# Shaping a Minibinder Against a Bacterial TIGR02646 Family Protein

The surface that the binder covers on this bacterial TIGR02646 family protein runs from the N-terminus and nearby loops, across a pair of strands, to a helix. It offers both hydrophobic side chains and exposed backbone groups.

Target sequence: MRRINKKQGTEPQELISWKRTNPRGIYADLTEIERKAIRHQCTTEQFYICAYCGKAISGSDSDTMNEHVEARRIAPNRSLDLGNIVASCNTSNQCDDSHASQVLPLTPLMPECETELNYSLSGRVSGTTERANIAIKVLNLGDTERNNRSLVIARNQTGSF

Starting binder, 78 residues: MTKKEQEELARKVHKRAMEAHENGEDEVDPDAQELLQMLKKMSDEEIAELLRENMPPYGGQVDGQIVQFFFQQLEKMQ

Structure prediction before any mutation:
């Protein structure tokens, strides 16, 4: 994960208009119009890469999730806080999907993610702290036999990029 | 360096990084060092575009994290 500097006070117009007519609304009440606007803004501020693993995302609902960094179950008062929402890939059992409603102790919103994670050229990640290692497990970013096996199978099937 | 040359270097580095992953190797080779020197001259937006277009995931959970490696190395060089 790479640090994301959220733009303070900036919301998509669709969310602003919706909040004005829904002052007690929560994220679950949004239509796709507002969800798409949030997803696009988060994706563009991240330069079209996943907040957690760094894979390419388009901002479309086919490959991109509005990810609550503090899960809605944990921080329901932050469900519409853009400062708590990032764009994540939808890879099964990774990033958003693996995070679910768990506590994430090191996040892309913390400057320490730049120093407490160590990446190698091979795409492996490790933590320099205990909380960084926990975050790797919560997001399932680790160098496991299952993760590595999926990479080899996909490479052999596609043949080119 | 031209855009085409930049893309070719990024793809070459990506191929070697995938081979390094399979072999358990982590050394930064001369081509990866050349790519880093080139990326120093680019904006974060330009870097992200070059890497995501020329280092695409091909099915593994780890293949996106090569992009994170390059951003982390650039931060250390400042």
């Amino acid at each position: 994960m790479r640090r994301i500097n959220k733009k303070q006070g900036t919301e998509p117009q669709e969310l602003i208009s919706w909040k004005r007519t829904n002052p007690r609304g929560i994220y679950a009440d949004l239509t796709e119009i507002e969800r798409k606007a949030i997803r696009h803004q988060c994706t563009t501020e991240q330069f079209y890469i996943c907040a957690y693993c760094g894979k390419a995302i388009s901002g479309s609902d086919s490959d991109t999730m509005n990810e609550h960094v503090e899960a809605r179950r944990i921080a329901p008062n932050r469900s519409l806080d853009l400062g708590n929402i990032v764009a994540s890939c939808n890879t099964s059992n990774q990033c958003d999907d693996s995070h679910a409603s768990q506590v994430l102790p090191l996040t892309p919103l913390m400057p320490e993610c730049e120093t407490e994670l160590n990446y190698s050229l091979s795409g492996r990640v490790s933590g320099t702290t205990e909380r960084a290692n926990i975050a790797i497990k919560v997001l399932n970013l680790g160098d496991t036999e299952r993760n590595n096996r999926s990479l080899v199978i996909a490479r052999n099937q596609t043949g080119s990029f | 360096m031209t855009k085409k040359e930049q893309e070719e270097l990024a793809r070459k580095v990506h191929k070697r990084a995938m081979e390094a992953h399979e072999n358990g190797e982590d050394e930064v080779d001369p081509d990866a060092q050349e790519l880093l020197q080139m990326l120093k001259k680019m904006s974060d937006e330009e870097i992200a575009e070059l890497l995501r277009e020329n280092m695409p995931p091909y099915g593994g959970q780890v293949d996106g994290q090569i992009v994170q490696f390059f951003f982390q190395q650039l931060e250390k060089m400042q």

All structures and effects on binding are computed from modelled interfaces, not measured. Each round makes swaps in the template, the best binder so far, which is replaced only when a variant improves on it.

## Helix 4 and helix 3 of the binder

Round 1 combines V67A, F69Y and F71L in helix 4. Val67 grazes the target, Phe69 lies against target residues Tyr119 to Leu121, and Phe71 meets target Arg2. This binder is predicted to underperform the template. Tyr69 and Leu71 keep those partners, but binder Asp44 loses its salt bridge to target Arg2, perhaps because smaller side chains support this edge less well.

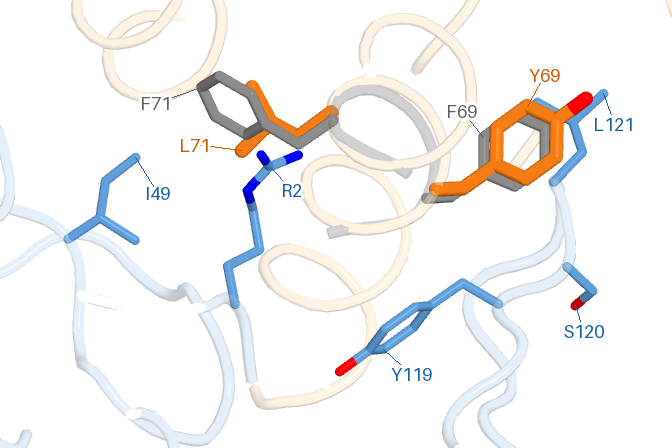
F69Y and F71L near target Arg2 and Tyr119, with old side chains gray, new ones orange and target residues blue. The close-ups each come from a single predicted structure, whose polar contacts are dashed; a bond that most other predictions lack is treated as absent in the text.

Round 2 revisits both phenylalanines with F69I and F71L, adding Q73L at a position without steady contact. Predicted affinity falls sharply. The complex cannot be modelled reliably, so contacts offer no explanation.

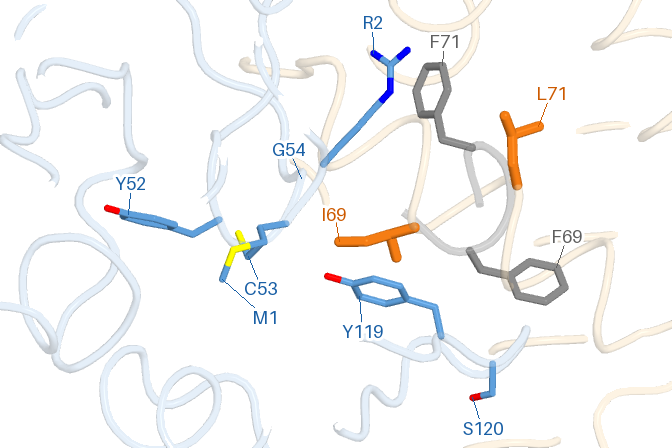
F69I and F71L, laid onto the template's pose, near target Arg2 and Tyr119.

Round 3 examines D44P and R52E in helix 3. Asp44 pairs with target Arg2, while Arg52 hydrogen-bonds to the backbone of target Phe47. Modelled binding is greatly diminished. Both interactions vanish, plausibly because proline has no charge and glutamate cannot replace arginine as a donor.

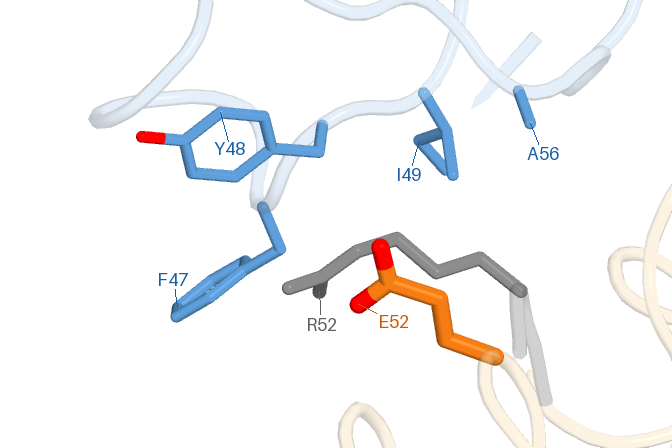
R52E beside target Phe47, Tyr48 and Ile49.

Round 4 introduces D29Y, A48L and Q61A. Loop residue Asp29 brushes target Leu121, Ala48 in helix 3 meets target Phe47, and Gln61 in helix 4 hydrogen-bonds to target Gln94 and Asn147. The variant is predicted to fall far behind the template. Tyr29 and Leu48 add packing, but Ala61 lacks the side-chain hydrogen bonds, which may matter more.

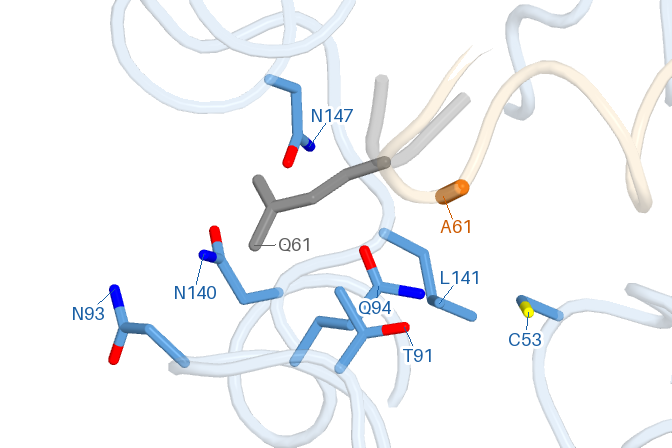
Q61A among target Gln94, Leu141 and Asn147.

Round 5 pairs A17D, where helix 1 rests on target Leu121, with R52K beside target Phe47. Computed affinity drops steeply. No dependable pose emerges, so the cost of placing a charge against leucine is only a possible cause.

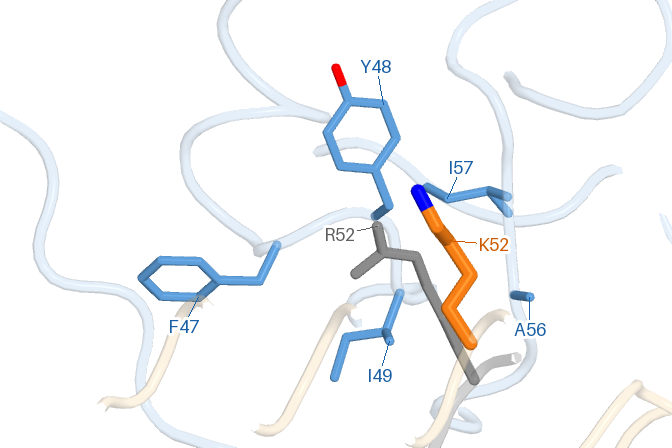
R52K near target Phe47, Tyr48 and Ile49.

## Helix 1 and the loop before helix 4

Round 6 tests P57I, Q68I and F69W. Pro57 skims target Lys55, Gln68 hydrogen-bonds to the backbone of target Tyr52, and Phe69 covers target Tyr119 to Leu121. Predicted binding is essentially unaffected. Ile68 and Trp69 preserve the packing, and Ile57 settles against target Lys55, possibly offsetting the lost hydrogen bond.

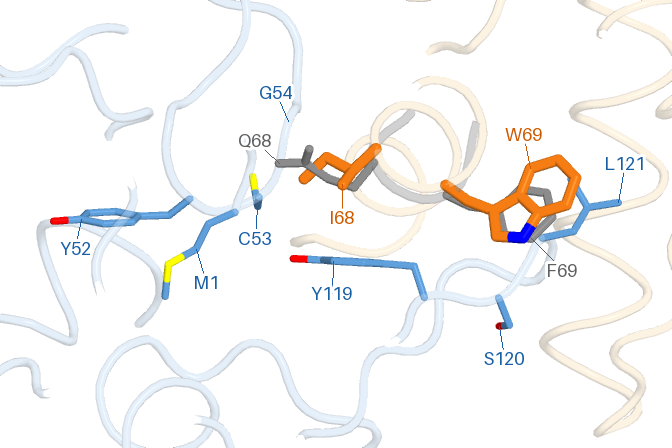
Q68I and F69W against target Tyr52, Tyr119 and Leu121.

Round 7 makes E45R and Y58A, whose original side chains touch target Phe47 and Leu151, respectively. This binder is expected to perform like the template. Arg45 keeps its partner and Ala58 meets target Ala154, suggesting that both positions are tolerant.

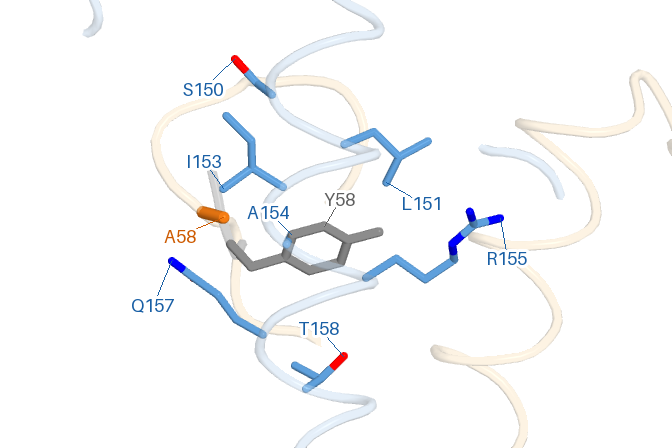
Y58A beside target Leu151 and Ala154.

Round 8 brings E22L in helix 1 and G60S in the loop. Glu22 only grazes target Arg155, as Gly60 does target Asn147 and Ser150. Predicted affinity rises, and both swaps enter the template. Leu22 nestles against target Leu151, Val152, Arg155 and Phe161, while binder Glu19 gains a salt bridge to that arginine. Ser60 stays peripheral, so covering this largely hydrophobic patch is the likelier explanation, although neither swap is tested alone.

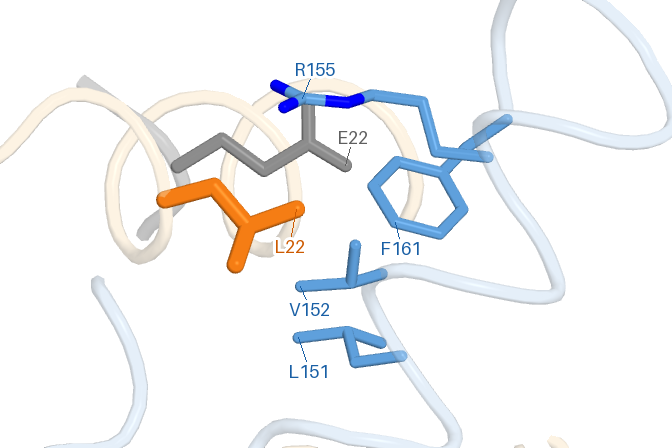
E22L with target Leu151, Val152, Arg155 and Phe161.

Round 9 examines H21Q, A48I and S60Y. His21 hydrogen-bonds to target Ser122, Asp143 and Asn148, Ala48 meets target Phe47, and Ser60 makes glancing contacts. Modelled binding is much diminished. The larger residues at 48 and 60 add packing, but Gln21 loses the bonds to Asp143 and Asn148, suggesting that histidine fits this polar site better.

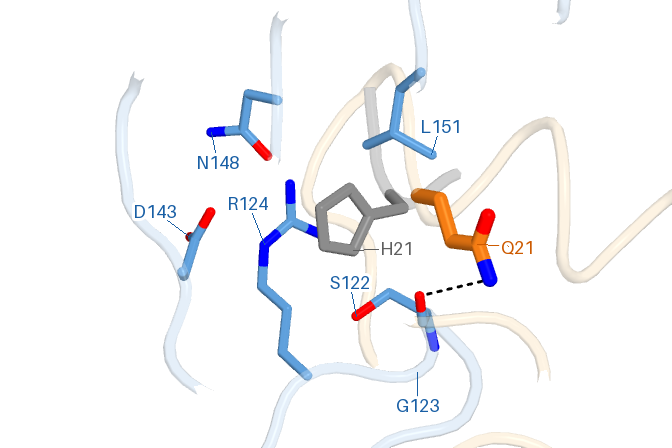
H21Q among target Ser122, Asp143 and Asn148.

## Around the target's Arg2 and Leu121

Round 10 combines D29K, near target Leu121, with A48D, against target Phe47, and the peripheral reversion S60G. The variant is predicted to trail the template by a wide margin. Asp48 pairs with target Arg2 while binder Asp44 loses that bridge, so the two acids may compete.

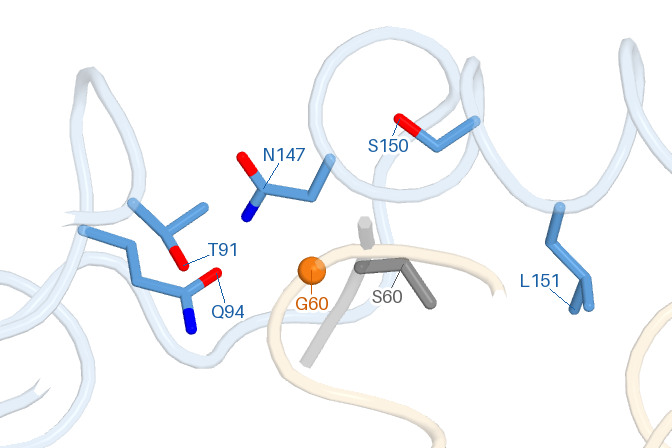
S60G near target Gln94, Asn147 and Ser150.

Round 11 alters helix 4 with G64L, Q68N and F71A. Gly64 skirts target Cys53 to Lys55, Gln68 contacts target Met1, Gly54 and Tyr119, and Phe71 meets target Arg2. Computed affinity is far lower. Leu64 presses on the target loop, and Asn68 retains only Tyr119. Added bulk and shortened reach may together unsettle the helix.

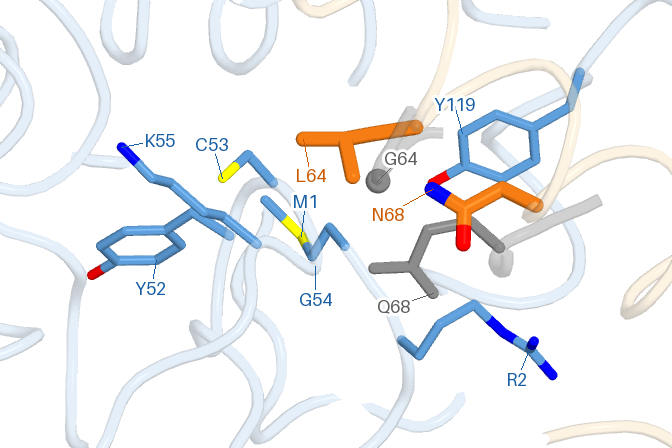
Q68N and G64L near target Met1, Cys53 and Tyr119.

Round 12 considers the loop swaps V28I and Y58T. Val28 brushes target Leu121, while Tyr58 lies against target Leu151, Ala154 and Phe161. Predicted binding is about unchanged. Both new residues touch only lightly, again implying that the tyrosine is dispensable.

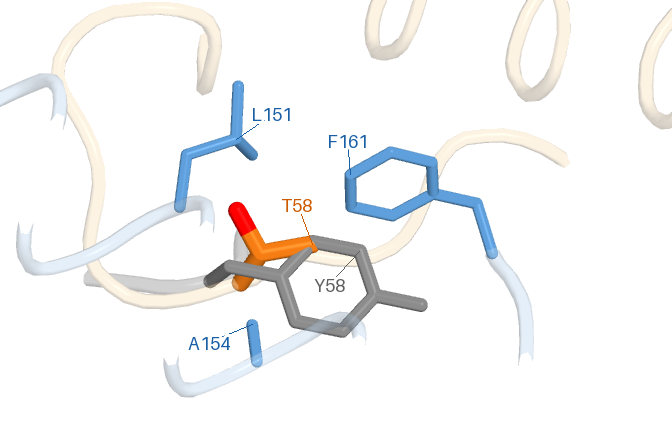
Y58T beside target Leu151, Ala154 and Phe161.

Round 13 introduces P56A, F69Y and E75K. Loop residue Pro56 and helix 4 residue Glu75 lack steady contacts, while Phe69 covers target Tyr119 to Leu121. This binder is predicted to outperform the template, and all three swaps are kept. Tyr69 holds the same partners, binder Ala56 hardly reaches the target, and Lys75 forms a salt bridge with target Glu114. Charge complementarity is a plausible reason, though it is not isolated.

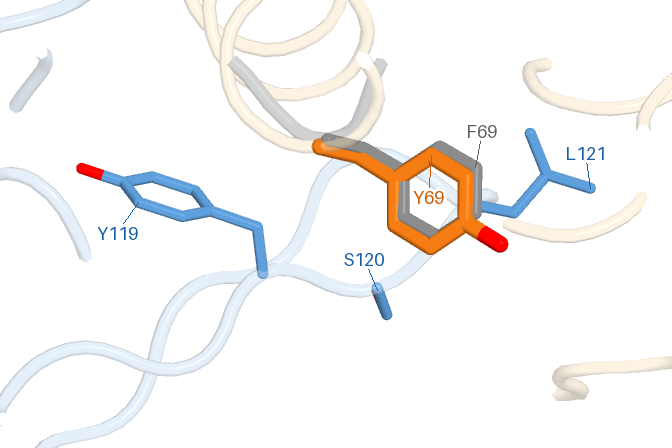
F69Y against target Tyr119, Ser120 and Leu121.

Round 14 makes E19D and F71I, at residues touching target Phe161 and Arg2, respectively. Expected affinity goes down. Asp19 pairs with target Arg155 and Ile71 still meets Arg2, but binder Lys15 and Met18 leave Phe161. Looser helix 1 packing or the missing aromatic ring could be responsible.

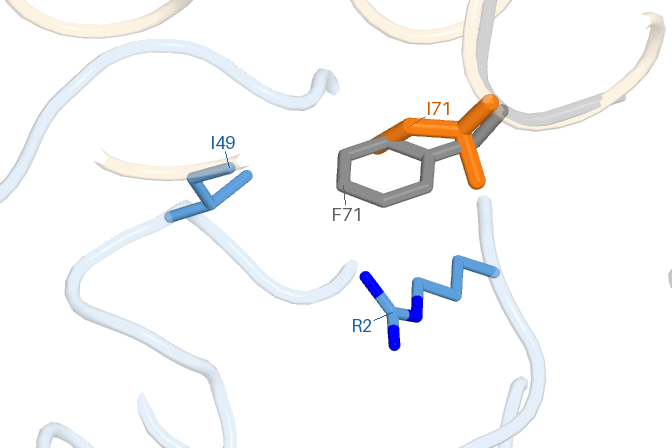
F71I beside target Arg2 and Ile49.

Round 15 examines the reversions S60G and Y69F. Ser60 skims target Lys55 and Leu151, and Tyr69 rests on target Tyr119 to Leu121. Modelled binding is largely unaffected. Contacts scarcely change, suggesting that the earlier gains owe more to E22L and to P56A or E75K.

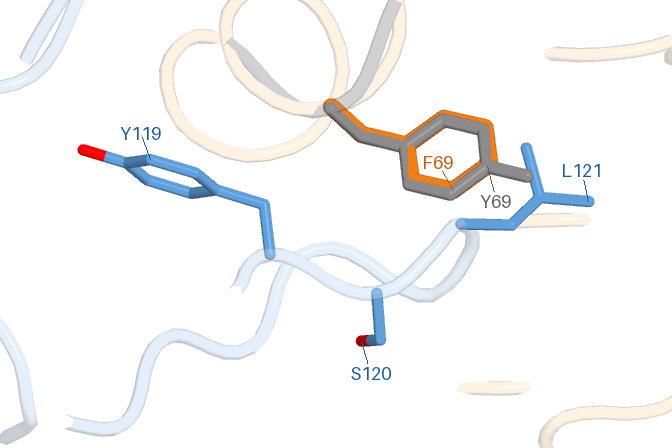
Y69F against target Tyr119, Ser120 and Leu121.

## Along the target's Lys55 loop

Round 16 pairs G59W with F71E. The backbone of loop residue Gly59 hydrogen-bonds to target Lys55, and Phe71 lies against target Arg2. The variant is predicted to fare far worse than the template. Trp59 engages target Lys55 and Ala56, and Glu71 pairs with Arg2 as binder Asp44 loses it. Competition between acids may recur here, or the loop may need glycine's flexibility.

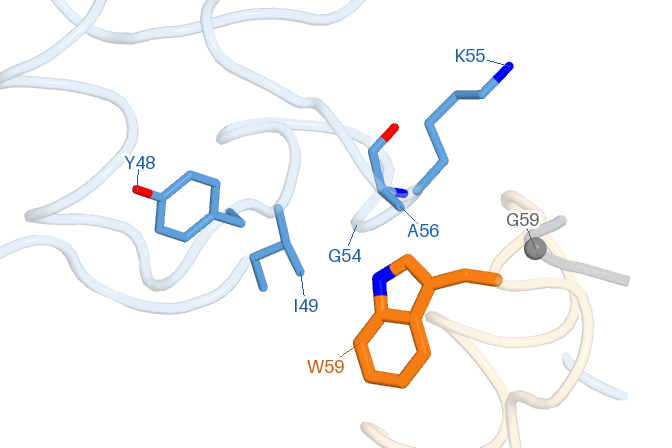
G59W near target Lys55 and Ala56, with the old binder laid onto the new pose.

Round 17 applies A17T and V67K. Ala17 sits on target Leu121, and Val67 grazes target Gly54. Predicted affinity declines. Thr17 keeps its partner and Lys67 remains marginal, while binder Gln61 loses its hydrogen bond to target Asn147. These contacts do not single out a cause.

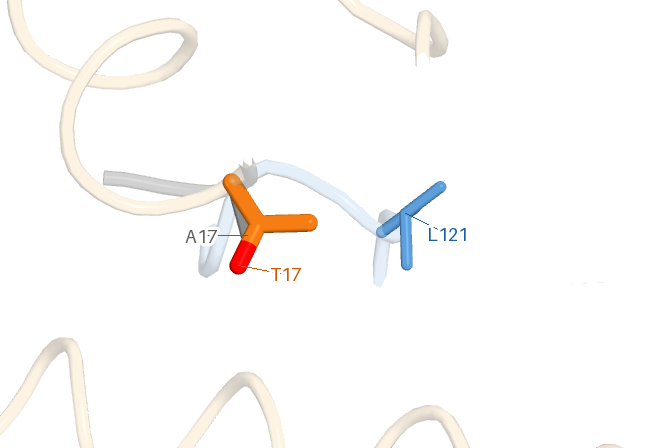
A17T beside target Leu121.

## The interface as a whole

The best design comes from round 13. It carries E22L, P56A, G60S, F69Y and E75K, and is predicted to bind far better than the starting binder, through a confidently modelled interface.

Final sequence: MTKKEQEELARKVHKRAMEAHLNGEDEVDPDAQELLQMLKKMSDEEIAELLRENMAPYGSQVDGQIVQYFFQQLKKMQ

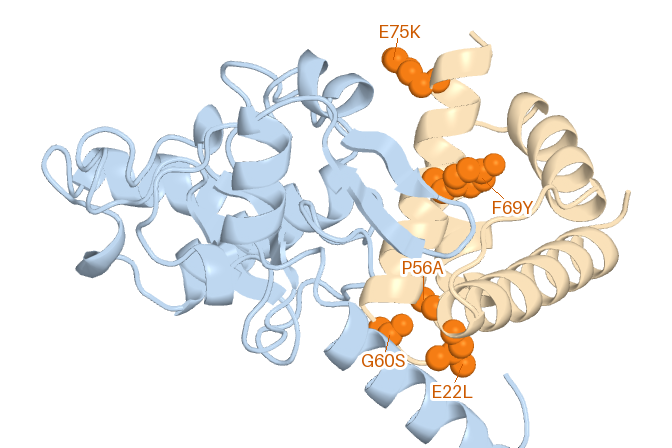
The final complex, with the target pale blue, the binder pale orange and side chains that differ from the start as orange spheres.

The predictions favor a hydrophobic side chain at binder position 22, over the target's Leu151 patch, and a positive charge at 75, opposite target Glu114. They favor keeping the binder's polar anchors His21, Asp44, Arg52 and Gln61, together with alanine at 17 and 48, an aromatic ring at 69 and phenylalanine at 71. Binder Gln65 and Gln72 hydrogen-bond to the target backbone but are never varied, while positions 45 and 58 appear tolerant.

Because the swaps come in groups, each preference is an inference. With that caveat, the predictions argue against charge beside target Leu121, bulk at binder Gly59 or Gly64, and extra acids that compete with binder Asp44 for the target's Arg2.